The starting design is an antibody Fv modelled against a bacterial YbaK/EbsC family protein. Its heavy chain (HC) and light chain (LC) sit mainly along the target's N-terminal helix, with salt bridges to nearby loops. All structures and outcomes here are computed predictions, untested by experiment.

Target: MSLERAAAYLRQFGRDGEILEFPVSSATVELAAQALHCEPALIAKTLSFMGPNGPQLIVLAGDKKLDNKKYKALFHQKAKMLHGDEVESLIGHAIGGVCPFGVNEGIDVYLDSTLQRFAYVYPACGSSNSAIKLTPQELLELSKAKGFIDIAKDEAPASNAPAA

Starting design: VH: QVQLQESGPGLVAPSQSLSITCTVSGFSLTDHAVNWVRQPPGKGLEWLGMISIYGKTFYNSALKSRLSISKDNSKSQVFLKMNSLHTDDTARYYCARADEAGLKYWGQGTTLTVSS VL: DIVLTQSPASLSASVGETVTITCRASGNIRTFLAWYQQKQGKSPQLLVYYASKLADGVPSRFSGSGSGTQYSLKINSLQPDDFGSYYCQHVYSFPDTFGGGTKLEIK

Computed backbone of the complex, before any changes:
């Protein structure tokens, strides 16, 4: 039902016809980049946290990761990522398809400012095999995000980090 | 509570133009799209079009050359305009709003009669 | 455009019977199908969305099913209040066409 929620939501903007679906999984940054034939940095990954006012979403570029110091400075607590089965119940989308479209009521959405480096980005649309192509401004509008925030640091996949 | 209410001229001569207003309350036009549907007497429902949150419009393929949908967000009003009316355009005209993937909220409709 | 073909166009049944109305799409609509009931002189009322989800307040004797191009609305244990017209509509791709309708008359 997560794809259906995202599609019904995007239909309010007339944009549900732009949803891309794949015959293969796009549940990770690497899988999504392969399915789209694009650079991993263009994948807008959505992370879910238990914030100070309840569940929240933070959207990052595929080449970035959450900076825990910036998070703590902004939200006055350590980042507490949602895990397992609580993601779907609290957000309304399963892991691998988490997106800011058609989420449960009362969820705050934030976008990392480094998304604005790109002409367009590819967030997921509620399933493990879907995405949509949006400009950063369109993502701000369609996600009803609180705004762009400085919350990320470079991901270092060539050093000690495992593949995503 | 979500409400939609249509108002229109009631009787119009052929070849003239129609303008029907849908006034909404209980929700914002900046948060929801609005659909138009008509029903000729004794006949089925016919989808006419939709206006999205940001004003993009979609129309019935057979009628699109004669239809125009617009809105005024600050007045909570959506407008349906139709040119070159025929007697076949006699119908009850509804505005409706979706909840999820279905049109949950309907106005009571307003009747248009096109008669010479 | 996707065309929805409803059948039957009309149907007579007795109180307590079970009836099934079908809706066939000319192309795959991926369960983006709604069913409506319209009583004489009233606005349509949403019964089912996503092919099988009941709208709030709809009795459980109504059920929807189907996927792809084939969809059905089933009404168990017909009540006198169930007579009227029934319409399917897809919301998969614009234009969001309706089926031709089914008039249900109670014997």
């Amino acid at each position: 039902m997560s794809l259906e929620r995202a599609a019904a939501y995007l239909r309010q903007f007339g944009r549900d016809g732009e949803i891309l679906e794949f015959p293969v999984s796009s549940a990770t940054v690497e899988l999504a980049a392969q399915a789209l034939h694009c650079e991993p940095a263009l994948i807008a990954k959505t992370l879910s946290f238990m914030g100070p006012n309840g569940p929240q979403l933070i959207v990052l570029a595929g080449d970035k990761k959450l900076d825990n110091k910036k998070y703590k400075a902004l939200f006055h607590q350590k980042a507490k990522m949602l895990h397992g089965d609580e993601v779907e119940s609290l957000i309304g989308h399963a892991i691998g398809g988490v997106c800011p479209f058609g989420v449960n009521e009362g969820i705050d959405v934030y976008l990392d400012s480094t998304l604005q480096r790109f002409a367009y980005v590819y967030p997921a649309c509620g399933s493990s095999n879907s995405a949509i192509k949006l400009t950063p401004q369109e993502l701000l509008e369609l996600s009803k995000a609180k705004g762009f925030i400085d919350i990320a640091k470079d991901e270092a996949p060539a050093s000690n980090a495992p593949a995503a | 509570q979500v409400q939609l209410q249509e108002s229109g001229p009631g009787l119009v001569a052929p070849s003239q133009s129609l303008s029907i207003t849908c006034t909404v309350s209980g929700f914002s036009l900046t948060d929801h799209a609005v659909n138009w549907v008509r029903q000729p007497p004794g006949k089925g429902l016919e989808w006419l079009g939709m206006i999205s949150i940001y004003g993009k419009t979609f129309y019935n393929s057979a009628l699109k050359s004669r239809l125009s949908i617009s809105k005024d967000n600050s007045k909570s009003q959506v407008f349906l305009k139709m040119n070159s009316l025929h007697t076949d355009d006699t119908a009850r005209y509804y505005c409706a709003r979706a909840d999820e993937a279905g049109l949950k909220y309907w106005g009571q409709g307003t009747t248009l009669t096109v008669s010479s | 455009d996707i065309v929805l073909t409803q059948s039957p166009a009309s149907l007579s049944a007795s109180v307590g019977e079970t009836v099934t109305i079908t809706c066939r799409a000319s192309g795959n609509i991926r369960t983006f199908l709604a069913w409506y009931q319209q009583k004489q002189g009233k606005s349509p009322q949403l019964l089912v969305y996503y092919a099988s989800k009941l709208a709030d307040g709809v009795p459980s004797r109504f059920s929807g099913s189907g996927s792809g191009t084939q969809y059905s609305l089933k009404i168990n244990s017909l009540q006198p209040d169930d007579f009227g017209s029934y319409y399917c509509q897809h919301v998969y791709s614009f234009p969001d066409t309706f089926g031709g309708g089914t008039k249900l008359e109670i014997k």

Numbering is sequential along each chain and follows no antibody scheme. The starting design is the first running best.

## Mutant 1

HC E100D shortens a glutamate that grazes target R5 and A8, and LC R30S removes a salt bridge to target E21. Together they are predicted to weaken binding greatly. No reliable pose emerges; the lost charge pair is a plausible cause, though neither change is isolated.

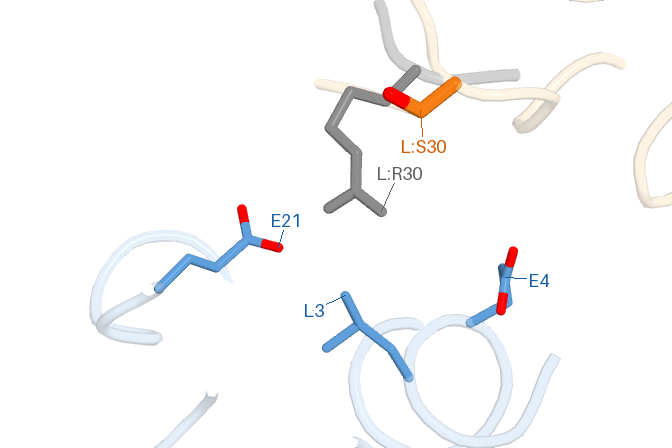
LC R30S near target L3, E4 and E21, with the old side chain gray, the new one orange and target residues blue. In every panel, a dashed line is a polar contact in that particular model; the discussion ignores those that don't recur across predictions.

## Mutant 2

HC S52N enlarges a serine lying against target F13, while LC F32H replaces a ring resting on target E4 and A7. Predicted binding weakens sharply, and the placement becomes uncertain. Asparagine may crowd F13, and the more polar histidine may cover A7 poorly.

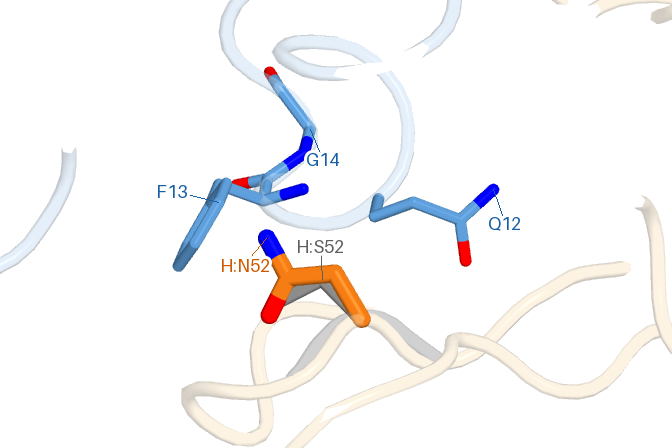
HC S52N, laid onto the earlier pose, with target Q12, F13 and G14.

## Mutant 3

HC Y54W enlarges the aromatic side chain that meets target F13 and E141. The change is predicted to weaken binding. Tryptophan keeps both contacts and adds target L142, so the contacts alone do not explain the decline; its rigid bulk may fit awkwardly.

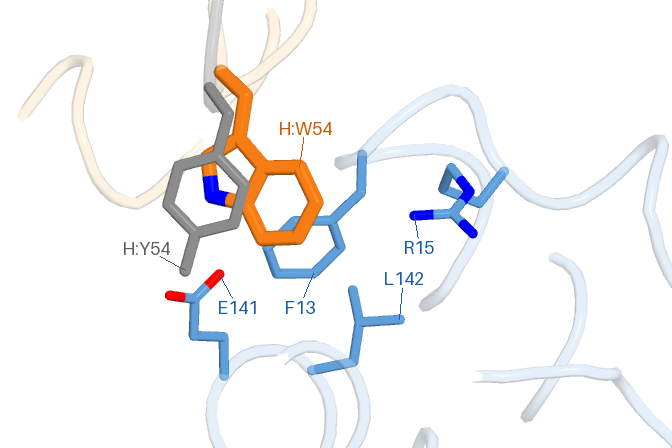
HC Y54W with target F13, E141 and L142.

## Mutant 4

HC D31L removes the acid paired with target K144, and LC F32K puts lysine where phenylalanine covers target E4 and A7. A large weakening of binding is predicted, with no dependable pose. Losing both a salt bridge and a flat packing surface could account for it.

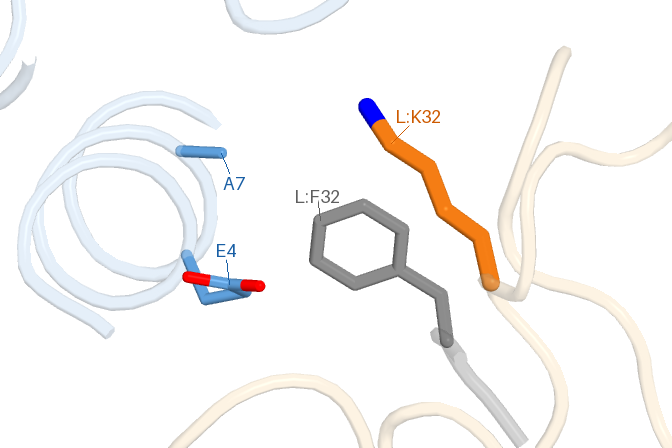
LC F32K beside target E4 and A7.

## Mutant 5

HC I53P alters a residue that contacts target Q12 and F13 and shares a backbone hydrogen bond with Q12. HC F58I removes a ring lying on target G14. The pair is predicted to weaken binding severely, leaving the pose unresolved. Proline lacks an amide hydrogen and may distort the loop, while isoleucine may lie less flat against glycine.

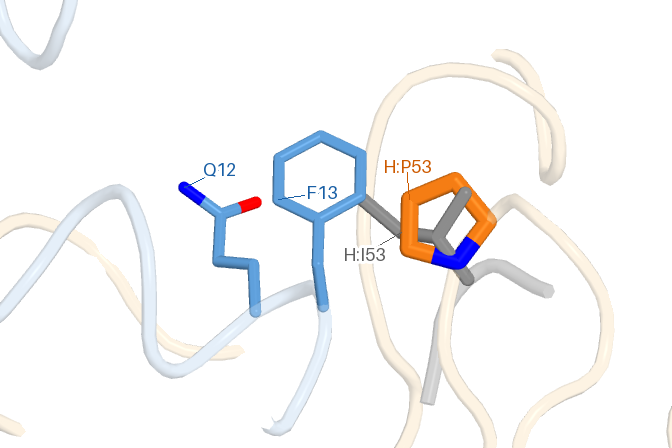
HC I53P with target Q12 and F13.

## Mutant 6

HC I53L moves a side-chain branch beside target Q12 and F13, and HC E100M removes the charge near target R5 and A8. Binding is expected to weaken greatly. Leucine retains the packing and backbone bond, and methionine rests against R5. A neutral side chain may suit that arginine poorly, but leucine's shape could also contribute.

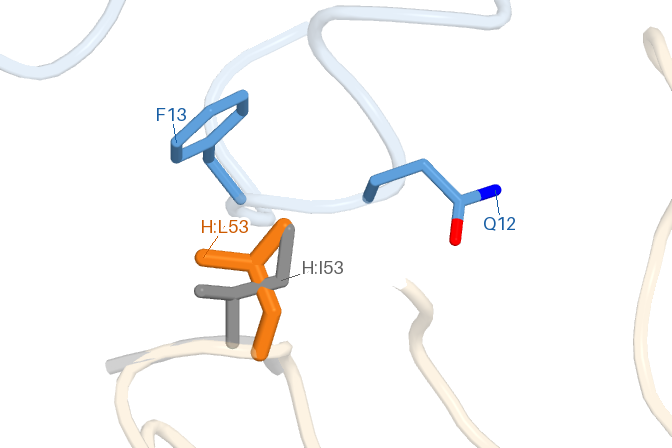
HC I53L against target Q12 and F13.

## Mutant 7

HC D31Y exchanges the aspartate that pairs with target K144 for tyrosine. This is predicted to weaken binding. Tyrosine lies against the lysine, but packing apparently cannot replace the salt bridge.

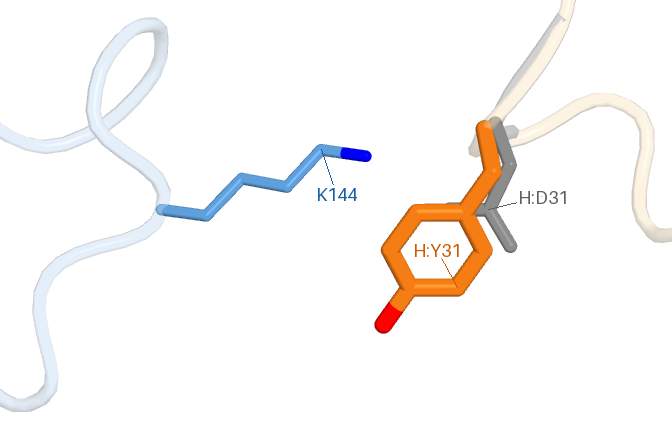
HC D31Y beside target K144.

## Mutant 8

LC R30K and LC D96S alter the salt-bridge partners of target E21 and R11, respectively. Modelled binding weakens sharply, and the Fv cannot be placed reliably. Serine probably leaves R11 without a countercharge, while lysine keeps arginine's charge but has less reach.

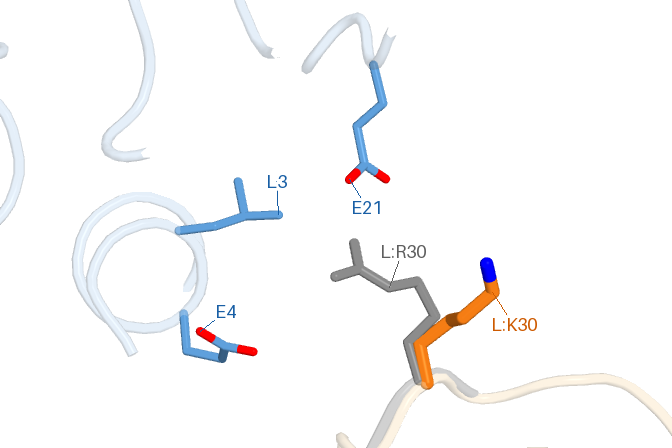
LC R30K, superposed on the earlier pose, near target L3, E4 and E21.

## Mutant 9

HC A33W replaces an alanine that touches target Q12 and hydrogen-bonds to it through the backbone; HC S52I replaces the serine against target F13. These changes are predicted to weaken binding greatly. No trustworthy pose remains, perhaps because there is little room for larger side chains here.

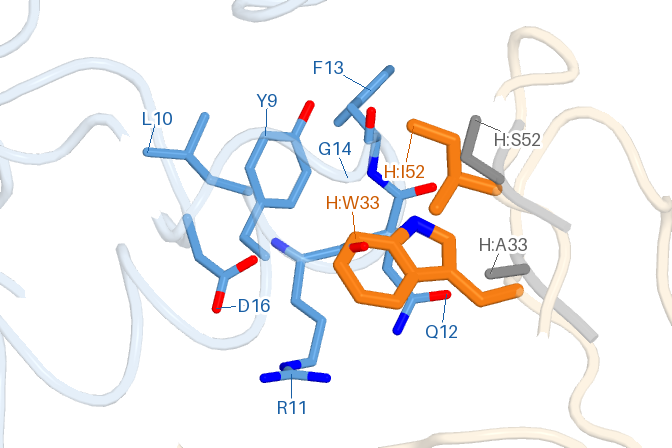
HC A33W and S52I, laid onto the earlier pose, around target R11, Q12 and F13.

## Mutant 10

HC Y54M trades the ring on target F13 and E141 for a flexible thioether. The change is predicted to strengthen binding, and this mutant becomes the running best. Methionine touches the same residues, suggesting that it adapts to their surface better than tyrosine or tryptophan.

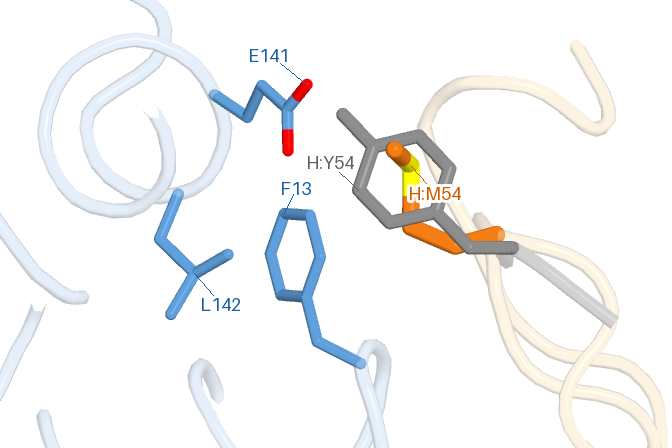
HC Y54M with target F13, E141 and L142.

## Mutant 11

LC F94E substitutes an acid for the ring against target R11. Binding is predicted to weaken greatly, and the pose is uncertain. R11 already pairs with LC D96, so it may need a packing surface more than another negative charge.

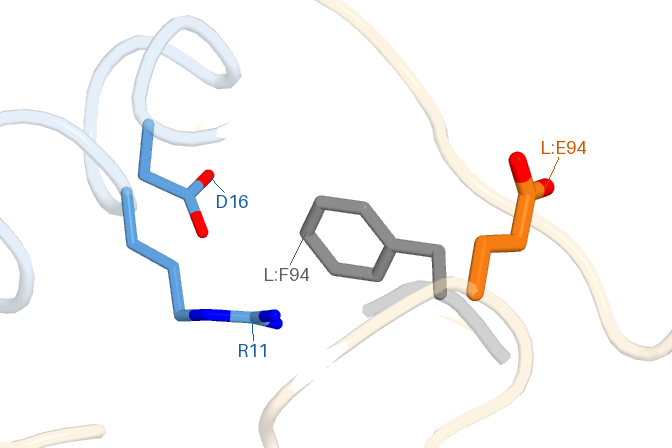
LC F94E, superposed on the earlier pose, with target R11 and D16.

## Mutant 12

LC F32R replaces the ring on target E4 and A7, and LC F94Y adds a hydroxyl to the ring on target R11. The combination is predicted to weaken binding. Tyrosine keeps the packing and hydrogen-bonds to R11, but arginine only brushes target L3 and A7.

Elsewhere, HC A98 gains a backbone bond to target Q12 and LC V91 packs against R11, while LC Y50 loses target M1 and LC Y92 loses a backbone bond to R11. Poorer coverage of the helix may outweigh the gains.

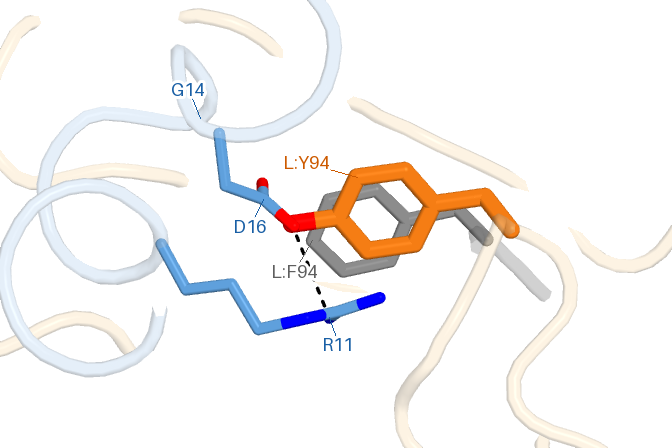
LC F94Y with target R11, G14 and D16.

## Mutant 13

HC I53Q makes the contact with target Q12 and F13 polar, and LC F94E again replaces the ring on target R11. Predicted binding weakens severely, without a credible pose. LC F94E does this alone, so glutamine's contribution is unclear.

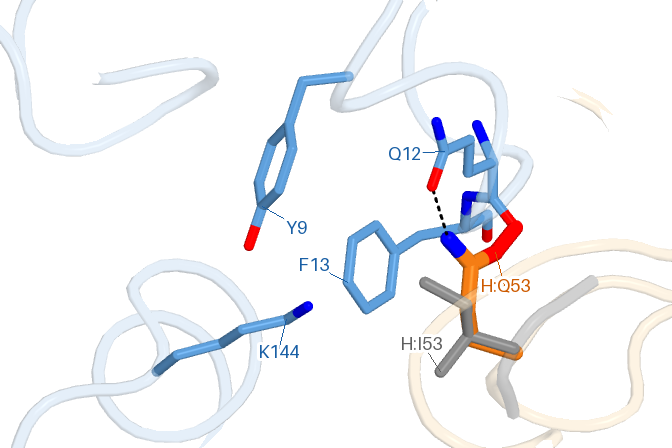
HC I53Q near target Q12, F13 and K144.

## Mutant 14

HC I53L now appears alone, at the contact with target Q12 and F13. It is predicted to weaken binding. Leucine preserves the local packing and backbone bond, but HC M54 loses target E141 and LC Y50 loses target M1. Isoleucine's branching may help seat the wider interface.

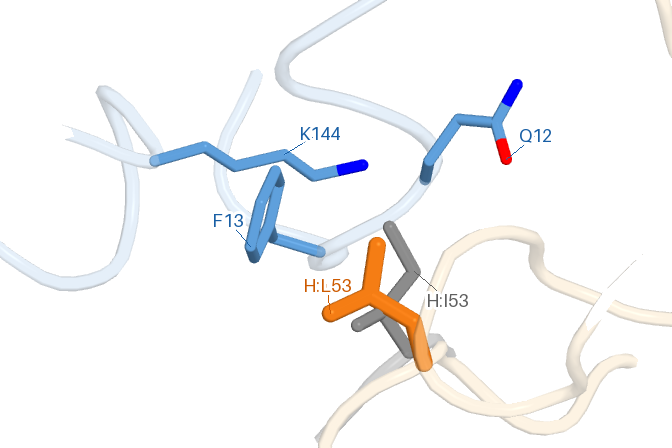
HC I53L near target Q12, F13 and K144.

## Mutant 15

LC T31V replaces a threonine that skims target E4, and LC V91Y enlarges a residue whose backbone hydrogen-bonds to target R11. The pair is predicted to strengthen binding and joins HC Y54M in the running best. Valine packs against E4, and tyrosine adds packing on R11 while keeping the backbone bond, although LC Y92 loses its own bond to R11. Either new contact could explain the gain.

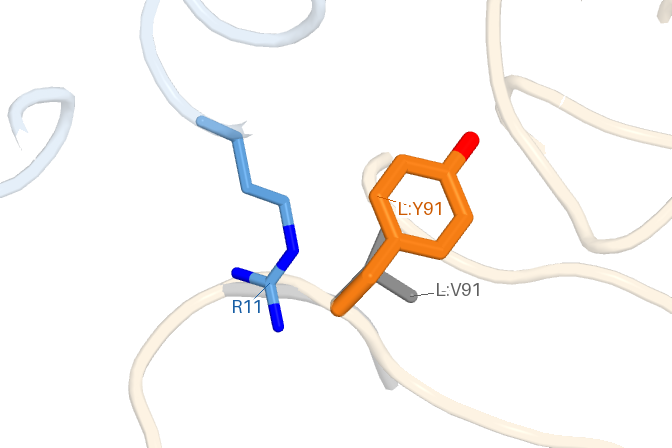
LC V91Y beside target R11.

## Mutant 16

LC V31L lengthens the side chain now resting on target E4. This is predicted to weaken binding greatly. Leucine makes no persistent target contact, and LC Y50 loses target A8, suggesting that the site needs a compact residue.

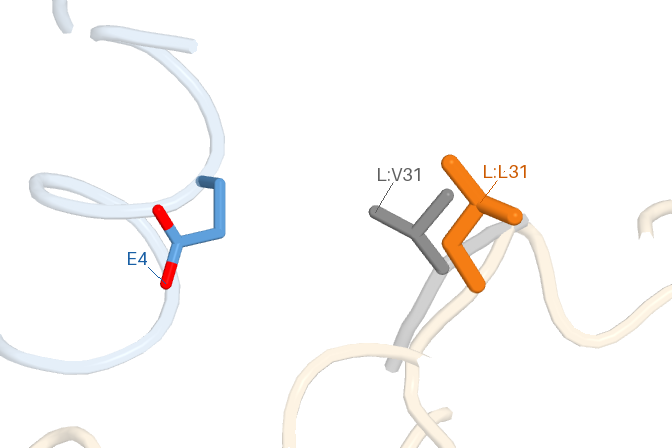
LC V31L beside target E4.

## Mutant 17

HC I53Y introduces a ring at the contact with target Q12 and F13, and HC K56S shortens a lysine lightly touching target G14 and E18. Computed binding weakens sharply, with no reliable placement. Crowding by tyrosine would fit the other results at HC 53, though losing the lysine may also matter.

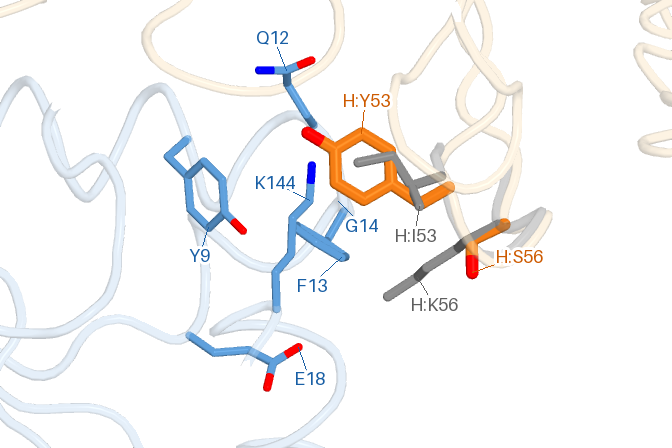
HC I53Y and K56S with target Q12, F13, G14 and E18.

## The resulting interface

The best design overall is mutant 15, carrying HC Y54M, LC T31V and LC V91Y. Together these changes are predicted to strengthen binding greatly over the start, in a confidently modelled pose.

Final design: VH: QVQLQESGPGLVAPSQSLSITCTVSGFSLTDHAVNWVRQPPGKGLEWLGMISIMGKTFYNSALKSRLSISKDNSKSQVFLKMNSLHTDDTARYYCARADEAGLKYWGQGTTLTVSS VL: DIVLTQSPASLSASVGETVTITCRASGNIRVFLAWYQQKQGKSPQLLVYYASKLADGVPSRFSGSGSGTQYSLKINSLQPDDFGSYYCQHYYSFPDTFGGGTKLEIK

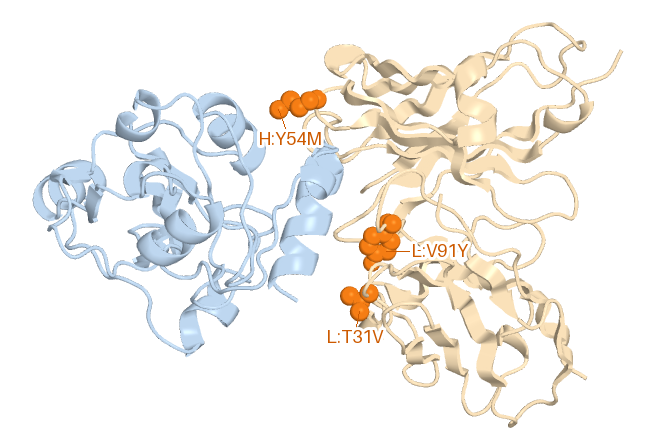
The final complex, with the target pale blue, the binder pale orange and side chains differing from the start as orange spheres.

The predictions favor a binder that matches the target's charges: HC D31 with target K144, HC E100 with target R5, LC R30 with target E21, and LC D96 with target R11. They also favor aromatic packing along the helix, with LC Y91 and F94 against target R11, LC F32 over target E4 and A7, and LC Y50 over target M1, E4 and A8.

Around target Q12, F13 and G14, the preferred arrangement has small residues at HC 33 and 52, isoleucine and its backbone bond at HC 53, flexible methionine at HC 54 and phenylalanine at HC 58. Compact valine suits LC 31 beside target E4. Several of these preferences rest on paired changes and remain tentative. The predictions argue against removing salt bridges, replacing packing rings with charged side chains, and adding bulk at HC 33, 52, 53 and 54 or LC 31.